# Mutating a minibinder against a quinone methyltransferase

The starting design was an 89-residue minibinder, modelled against demethylmenaquinone methyltransferase / 2-methoxy-6-polyprenyl-1,4-benzoquinol methylase from Prolixibacteraceae. Every structure and binding effect described here was computed, not measured.

Target sequence: MVESGIFYSTVIDPVLAGMRKRIARQINPGEKVLDVACGTGAQVFEMAKTAREVVGADLSESMYKKALKTLKKKKPGNVSFCLCDATEKLKFNNKEFDVATMSLALHQFPPEMHETILSEMKRVARKIIIIDYAFPLPKNITGTGSKVAEFFAGREHHRNFKRYMRLGGLPALLAANNLRIKNQVFFAQGAFHLVECTA

Starting design: SRFMRNLLQRLRRMKRDGFTIEELAEAAADVIRFFSRYNSALNGRLPSPFTPGEAVIALQAAEVLVEILDRLTEDEADEFSALVKRRLQ

Folding the sequences together gives this model.
Amino acid sequence: MVESGIFYSTVIDPVLAGMRKRIARQINPGEKVLDVACGTGAQVFEMAKTAREVVGADLSESMYKKALKTLKKKKPGNVSFCLCDATEKLKFNNKEFDVATMSLALHQFPPEMHETILSEMKRVARKIIIIDYAFPLPKNITGTGSKVAEFFAGREHHRNFKRYMRLGGLPALLAANNLRIKNQVFFAQGAFHLVECTA
Amino acid sequence: SRFMRNLLQRLRRMKRDGFTIEELAEAAADVIRFFSRYNSALNGRLPSPFTPGEAVIALQAAEVLVEILDRLTEDEADEFSALVKRRLQ
Repeated sequence: MVESGIFYSTVIDPVLAGMRKRIARQINPGEKVLDVACGTGAQVFEMAKTAREVVGADLSESMYKKALKTLKKKKPGNVSFCLCDATEKLKFNNKEFDVATMSLALHQFPPEMHETILSEMKRVARKIIIIDYAFPLPKNITGTGSKVAEFFAGREHHRNFKRYMRLGGLPALLAANNLRIKNQVFFAQGAFHLVECTA
Repeated sequence: SRFMRNLLQRLRRMKRDGFTIEELAEAAADVIRFFSRYNSALNGRLPSPFTPGEAVIALQAAEVLVEILDRLTEDEADEFSALVKRRLQ
């Protein structure tokens, strides 16, 4: 939808550029990284500047095709993409990756899928890094602006966002899935957080 | 500042007295356009183009809008979204 894209580009996109760099700073040069729900691959390409290898996984064929177009243009030697559904068993070996990342995607999935997604991230990676909306959202421009932006994300995504918040956001979700928070940083005036966690 | 106070008053009236989806979409488009100008300041790298008072009014307007949006049926939300899209083009 055009207005949802415009609203995301004016309110969320500047925050997204900072988010991508924050995750990338957590990556070490020798590490193999999986980015789950990678979309068009912006986070993947950012991490590829440092990581040994980065794999981007997304179930959307349209996002996958856009990611491949960028891959052909940029031609980094250490990036690949997979048309993969993280709500099912991923076709990767146990602990194949040093780090699994996911940014601004978990709140978009129906809560019924959260356990599977987190379980697969735990299975395939030694460390998990998630960026998503903080809980609770602060009553300020970034927190309130995020609610407006998510209203325009589409009926299903907005419903999932509201359920994510009603259930207590990432802290509650990680606790329910036996994931311990090792490090947490808040940014964008508290509207978002980066969480490092392990089993 | 006069524009922002007017926008807040329009949204408060709609919350209190009722609204058409067209009225709501017009006000929401104004909120979105206003927030787009704050976008660079949200990174913390650039000074806000607005005074603290203007930022407070903008926040209040957005909060009233969210409260109204939370009351929409799914069909009303679809109509609203289509109208906002048209007004931003």

Three binder helices met the target. Helix 2 lay against the target's Phe7, Thr10, Val11 and Pro14 and reached across to Ile141, Gly145 and Phe152. Helix 3 followed the target from Asn140 to Phe151. Helix 4 covered the target's Phe151 and Phe152 and formed salt bridges with its Arg155 and Arg159. Each round made one mutation in the best design so far.

Round 1. Ser36→His changed a helix 2 residue that rested on the target's Thr10. Predicted binding was about the same, and serine stayed. Histidine hydrogen-bonded to Thr10 and touched the target's Ile6, but a new hydrogen bond may gain little when it replaces one with water.

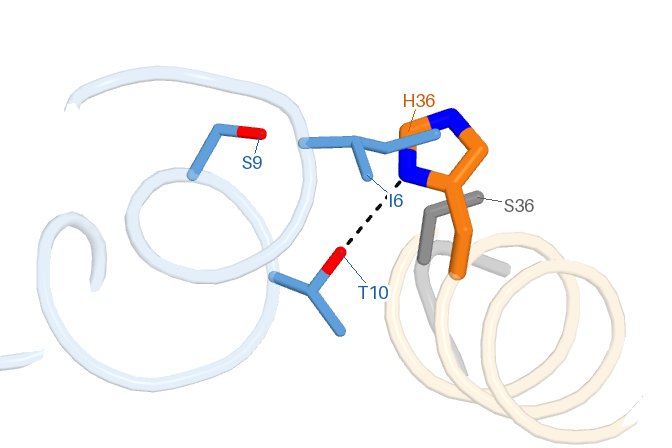
Ser36→His near the target's Ile6, Ser9 and Thr10, with the old side chain in gray, the new one in orange and target residues in blue. Dashes in these pictures mark polar contacts in a single prediction; a bond that most other predictions lack is treated as absent in the text.

Round 2. Leu88→Lys replaced a helix 4 leucine that had no consistent contact with the target. The variant was predicted to bind far more weakly and was dropped. It could not be placed reliably on the target, so contacts do not explain the loss. Possibly the binder's own packing needs a nonpolar residue here.

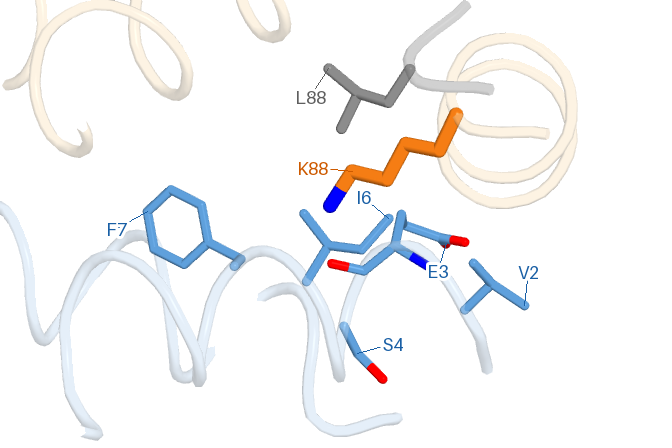
Leu88→Lys, with the variant overlaid on the earlier pose, near the target's Val2, Glu3, Ser4, Ile6 and Phe7.

Round 3. Ala62→Tyr put a large ring on helix 3, where alanine had only grazed the target's Thr144. This design was predicted to bind more weakly, so alanine remained. No dependable bound arrangement emerged, perhaps because tyrosine needs more room than the facing helix allows.

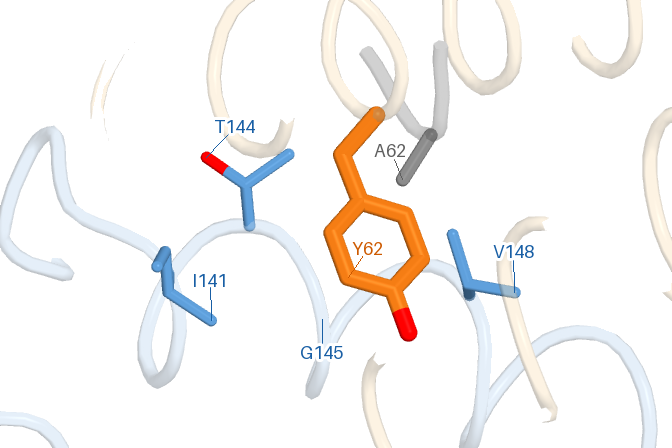
Ala62→Tyr beside the target's Ile141, Thr144, Gly145 and Val148.

Round 4. Leu69→Trp enlarged a helix 3 residue lying against the target's Phe151. Predicted binding hardly changed, and leucine was retained. Tryptophan also reached the target's Arg155 and His158, but the binder shifted. Its Glu63 gained a salt bridge to the target's Lys147 while contacts with Asn140 and Gly145 disappeared, so gains and losses may have cancelled.

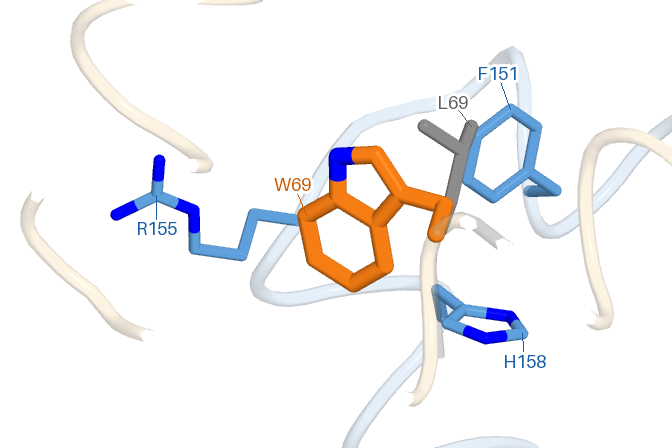
Leu69→Trp, with the old binder overlaid on the new pose, near the target's Phe151, Arg155 and His158.

Round 5. Asp78→Gly removed a helix 4 side chain that formed a salt bridge with the target's Arg155. The result was predicted to bind more weakly and was set aside. Its position on the target was uncertain. The lost charge could have mattered, as could glycine's tendency to loosen a helix.

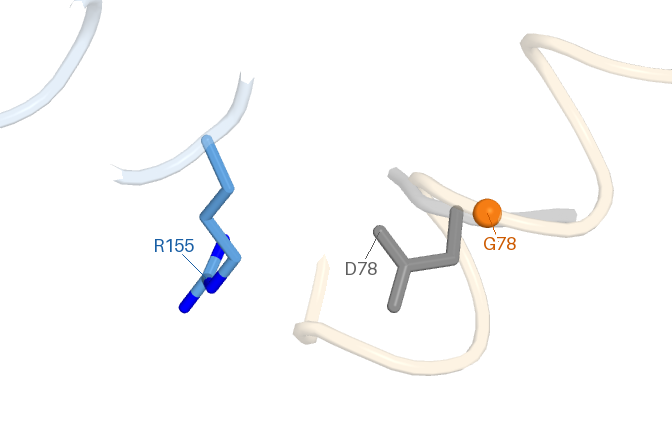
Asp78→Gly opposite the target's Arg155.

Round 6. Ser81→Arg lengthened a helix 4 residue that just brushed the target's Phe151 and Phe152. The variant was predicted to bind far more tightly and became the best design so far. Arginine lay against both phenylalanines and the target's Gly154, and hydrogen-bonded to the backbone of Phe151. Elsewhere, the binder's Asp75 gained a salt bridge to the target's Arg155, while its Leu59 left the target's Ile141. Arginine probably suited the site because its long stem could cover the rings while its tip reached the backbone.

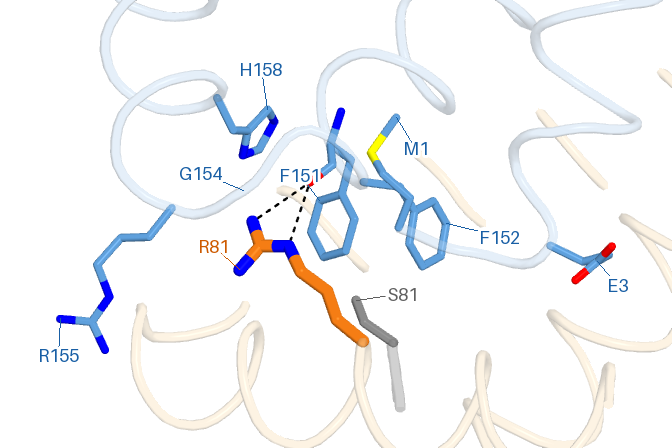
Ser81→Arg among target residues including Phe151, Phe152, Gly154 and Arg155.

Round 7. Val66→Met altered a helix 3 contact with the target's Lys147. The two designs were predicted to bind about equally, and valine stayed. Methionine added a contact with the target's Val148, which may only have repaid the cost of ordering a flexible side chain.

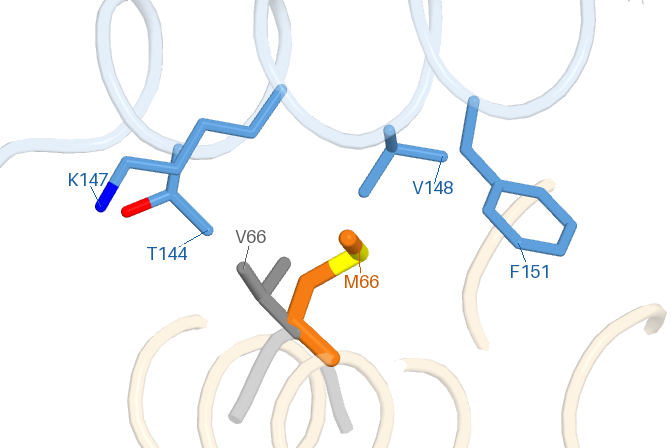
Val66→Met near the target's Thr144, Lys147, Val148 and Phe151.

Round 8. Ala77→Asp introduced a charge on helix 4, where alanine sat against the target's Phe151. Predicted to bind far more weakly, this variant was discarded. Aspartate still touched the ring, but the binder's Glu74 and Asp75 lost their salt bridges to the target's Arg155. Burying a carboxylate against a nonpolar ring likely cost more than new contacts on helices 2 and 3 returned.

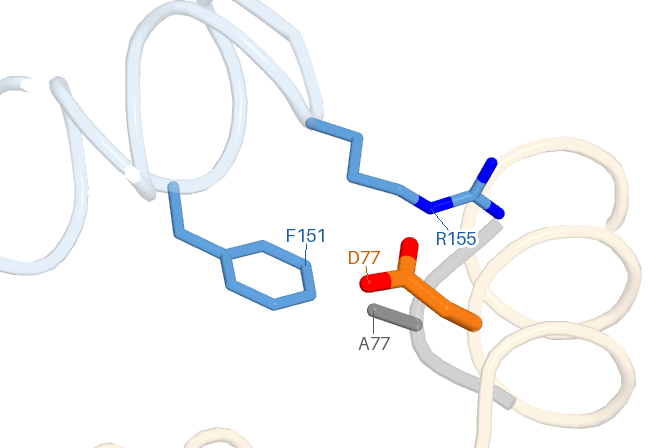
Ala77→Asp beside the target's Phe151 and Arg155.

Round 9. Ser36→Arg changed the helix 2 serine, which by now had no lasting target contact. Predicted binding stayed level, and the mutation was not kept. Arginine reached the target's Thr10, but as with histidine, touching this spot seemed to add little.

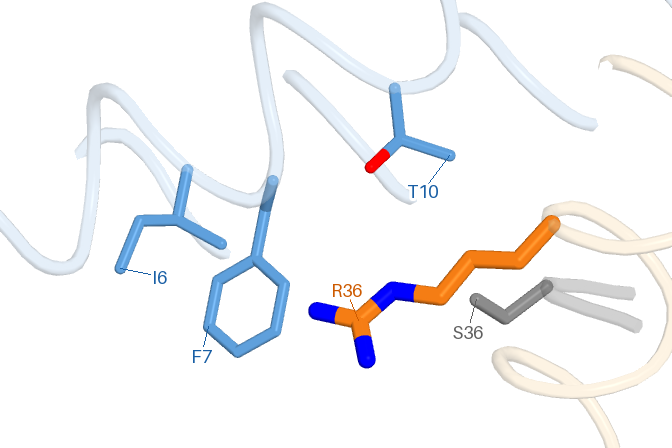
Ser36→Arg near the target's Ile6, Phe7 and Thr10.

Round 10. Phe80→Leu trimmed a helix 4 residue that pressed on the target's Phe151 and Phe152. The design was predicted to bind more tightly, and leucine was carried forward. It kept both contacts, while on helix 2 Ala28 met the target's Phe152, Phe34 met its Ile141, and Tyr38 hydrogen-bonded to its Gln189. The binder's Glu74 lost its salt bridge to the target's Arg159. The smaller side chain may have let helix 2 settle closer.

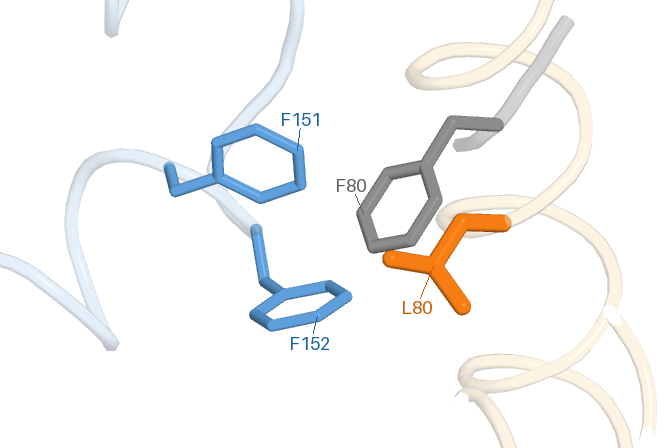
Phe80→Leu against the target's Phe151 and Phe152.

Round 11. Asp78→Glu extended a helix 4 acid paired with the target's Arg155. There was no clear change in predicted binding, so aspartate remained. Glutamate made only glancing contact with Arg155, and the binder's Asp75 lost its bridge too. However, the binder's Arg81 no longer sat close to that positive charge, and reduced repulsion may have offset the losses.

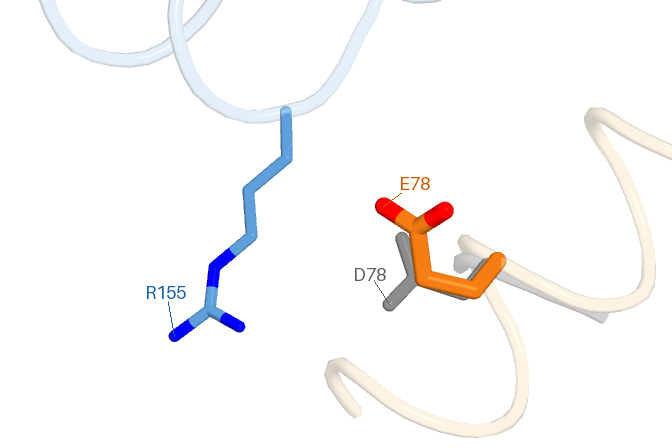
Asp78→Glu opposite the target's Arg155.

Round 12. Phe35→Ile replaced a helix 2 ring that covered the target's Ile141, Gly145 and Val148. This variant was predicted to bind more tightly and took over as the best design so far. Isoleucine held on to Gly145 and Val148. The binder's Tyr38 and Leu42 now leaned on the target's Gln189, although its Phe34 left the target's Ile141. A more compact nonpolar group probably let the surfaces fit better.

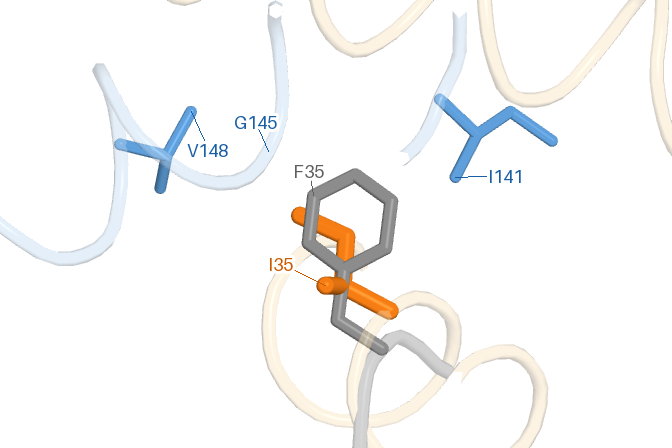
Phe35→Ile beside the target's Ile141, Gly145 and Val148.

Round 13. Arg87→Lys swapped positive residues at a helix 4 position with no regular target partner. Predicted binding was essentially unchanged, and arginine stayed. Lysine found no partner either, as might be expected of a conservative change outside the interface.

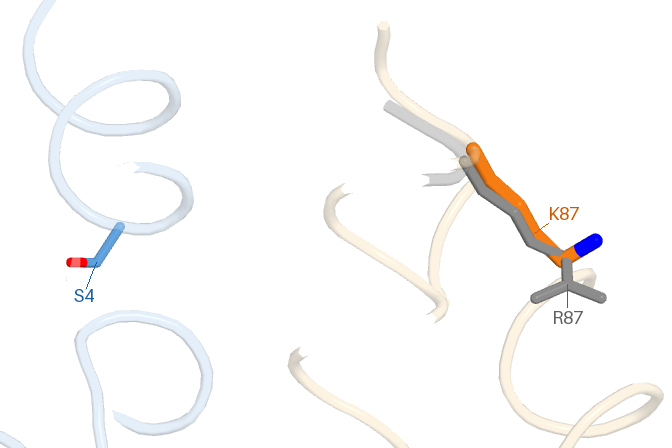
Arg87→Lys with the target's Ser4.

Round 14. Arg86→Phe put a ring in place of the neighbouring arginine, which also lacked a stable target contact. The variant was predicted to bind about as tightly and was not adopted. Phenylalanine likewise stayed clear of the target, presumably too distant to matter.

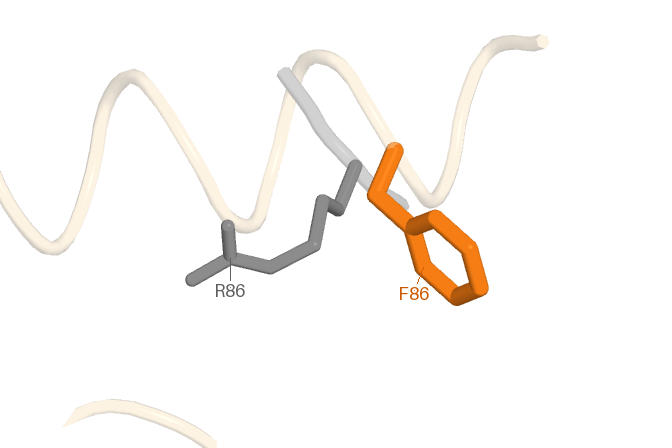
Arg86→Phe, with no target residue close enough to be drawn.

Round 15. Leu88→Val shortened the leucine near the end of helix 4, which now lightly touched the target's Phe7. Predicted binding held steady, and leucine was kept. Valine skimmed the target's Thr10, and the binder's Asn43 lost contact with the target's Pro14. Together with the lysine result, this suggested that nonpolar character mattered more here than exact size.

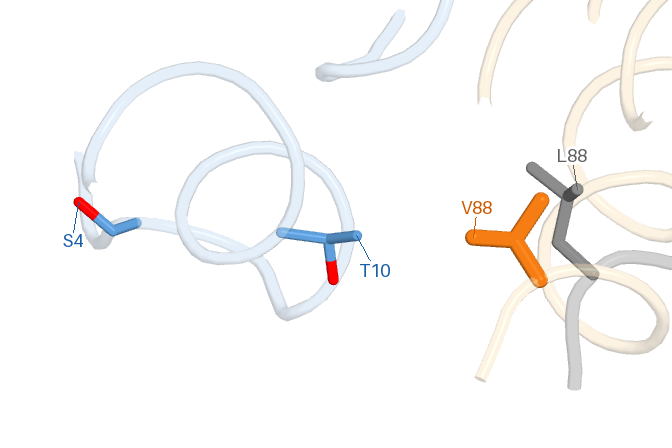
Leu88→Val near the target's Ser4 and Thr10.

Round 16. Ala62→Lys placed a long, charged side chain on helix 3, where alanine now nestled against the target's Thr144. The design was predicted to bind more weakly and was dropped. Lysine touched the target's Ile141, Thr144 and Gly145 and hydrogen-bonded to the Ile141 backbone, while the binder's Asn43 bonded to the backbone of the target's Gly18. These added contacts do not explain the decline. As with tyrosine, the space may simply favor a small residue.

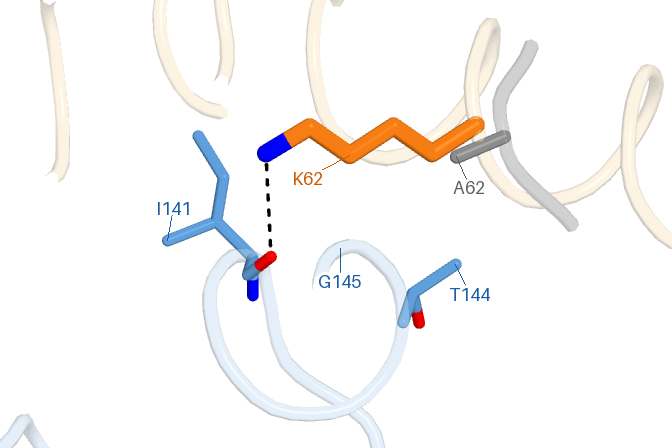
Ala62→Lys beside the target's Ile141, Thr144 and Gly145.

The best design overall came from round 12 and combined Ser81→Arg, Phe80→Leu and Phe35→Ile. It was predicted to bind far more tightly than the starting design, with a confidently modelled interface.

Final design: SRFMRNLLQRLRRMKRDGFTIEELAEAAADVIRFISRYNSALNGRLPSPFTPGEAVIALQAAEVLVEILDRLTEDEADELRALVKRRLQ

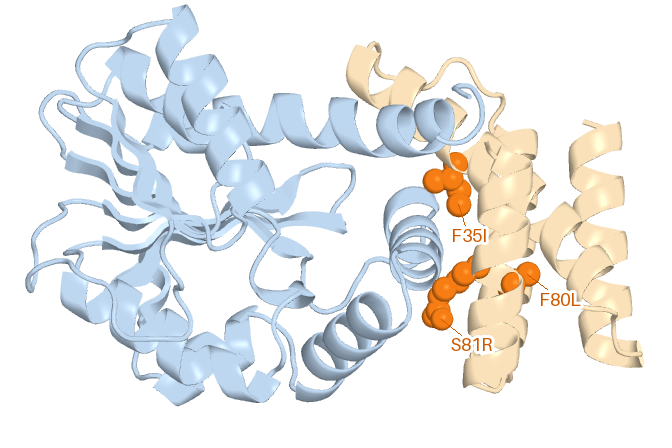
The whole final complex, with the target in pale blue, the binder in pale orange and the side chains that differ from the start as orange spheres.

The predictions favor a binder that fits a nonpolar surface around the target's Val148, Phe151 and Phe152. The binder's Ala28, Ile32, Ile35, Leu65, Leu69, Ala77, Leu80 and Val84 supplied it, and medium-sized aliphatic side chains did better than phenylalanine at positions 35 and 80. At position 81 they favor arginine, long enough to cover the target's rings and hydrogen-bond to its backbone. Around this core, the binder's acidic residues 74, 75 and 78 paired with the target's Arg155, Tyr38 and Leu42 met the target's Gln189, and Leu59 covered the target's surface near Ile141.

The predictions argue against bulk at binder position 62, an acid at 77, glycine at 78 and lysine at 88. Larger side chains at 36, 66 and 69 added contacts without improving predicted binding, so a close fit appears to matter more to this target than extra reach.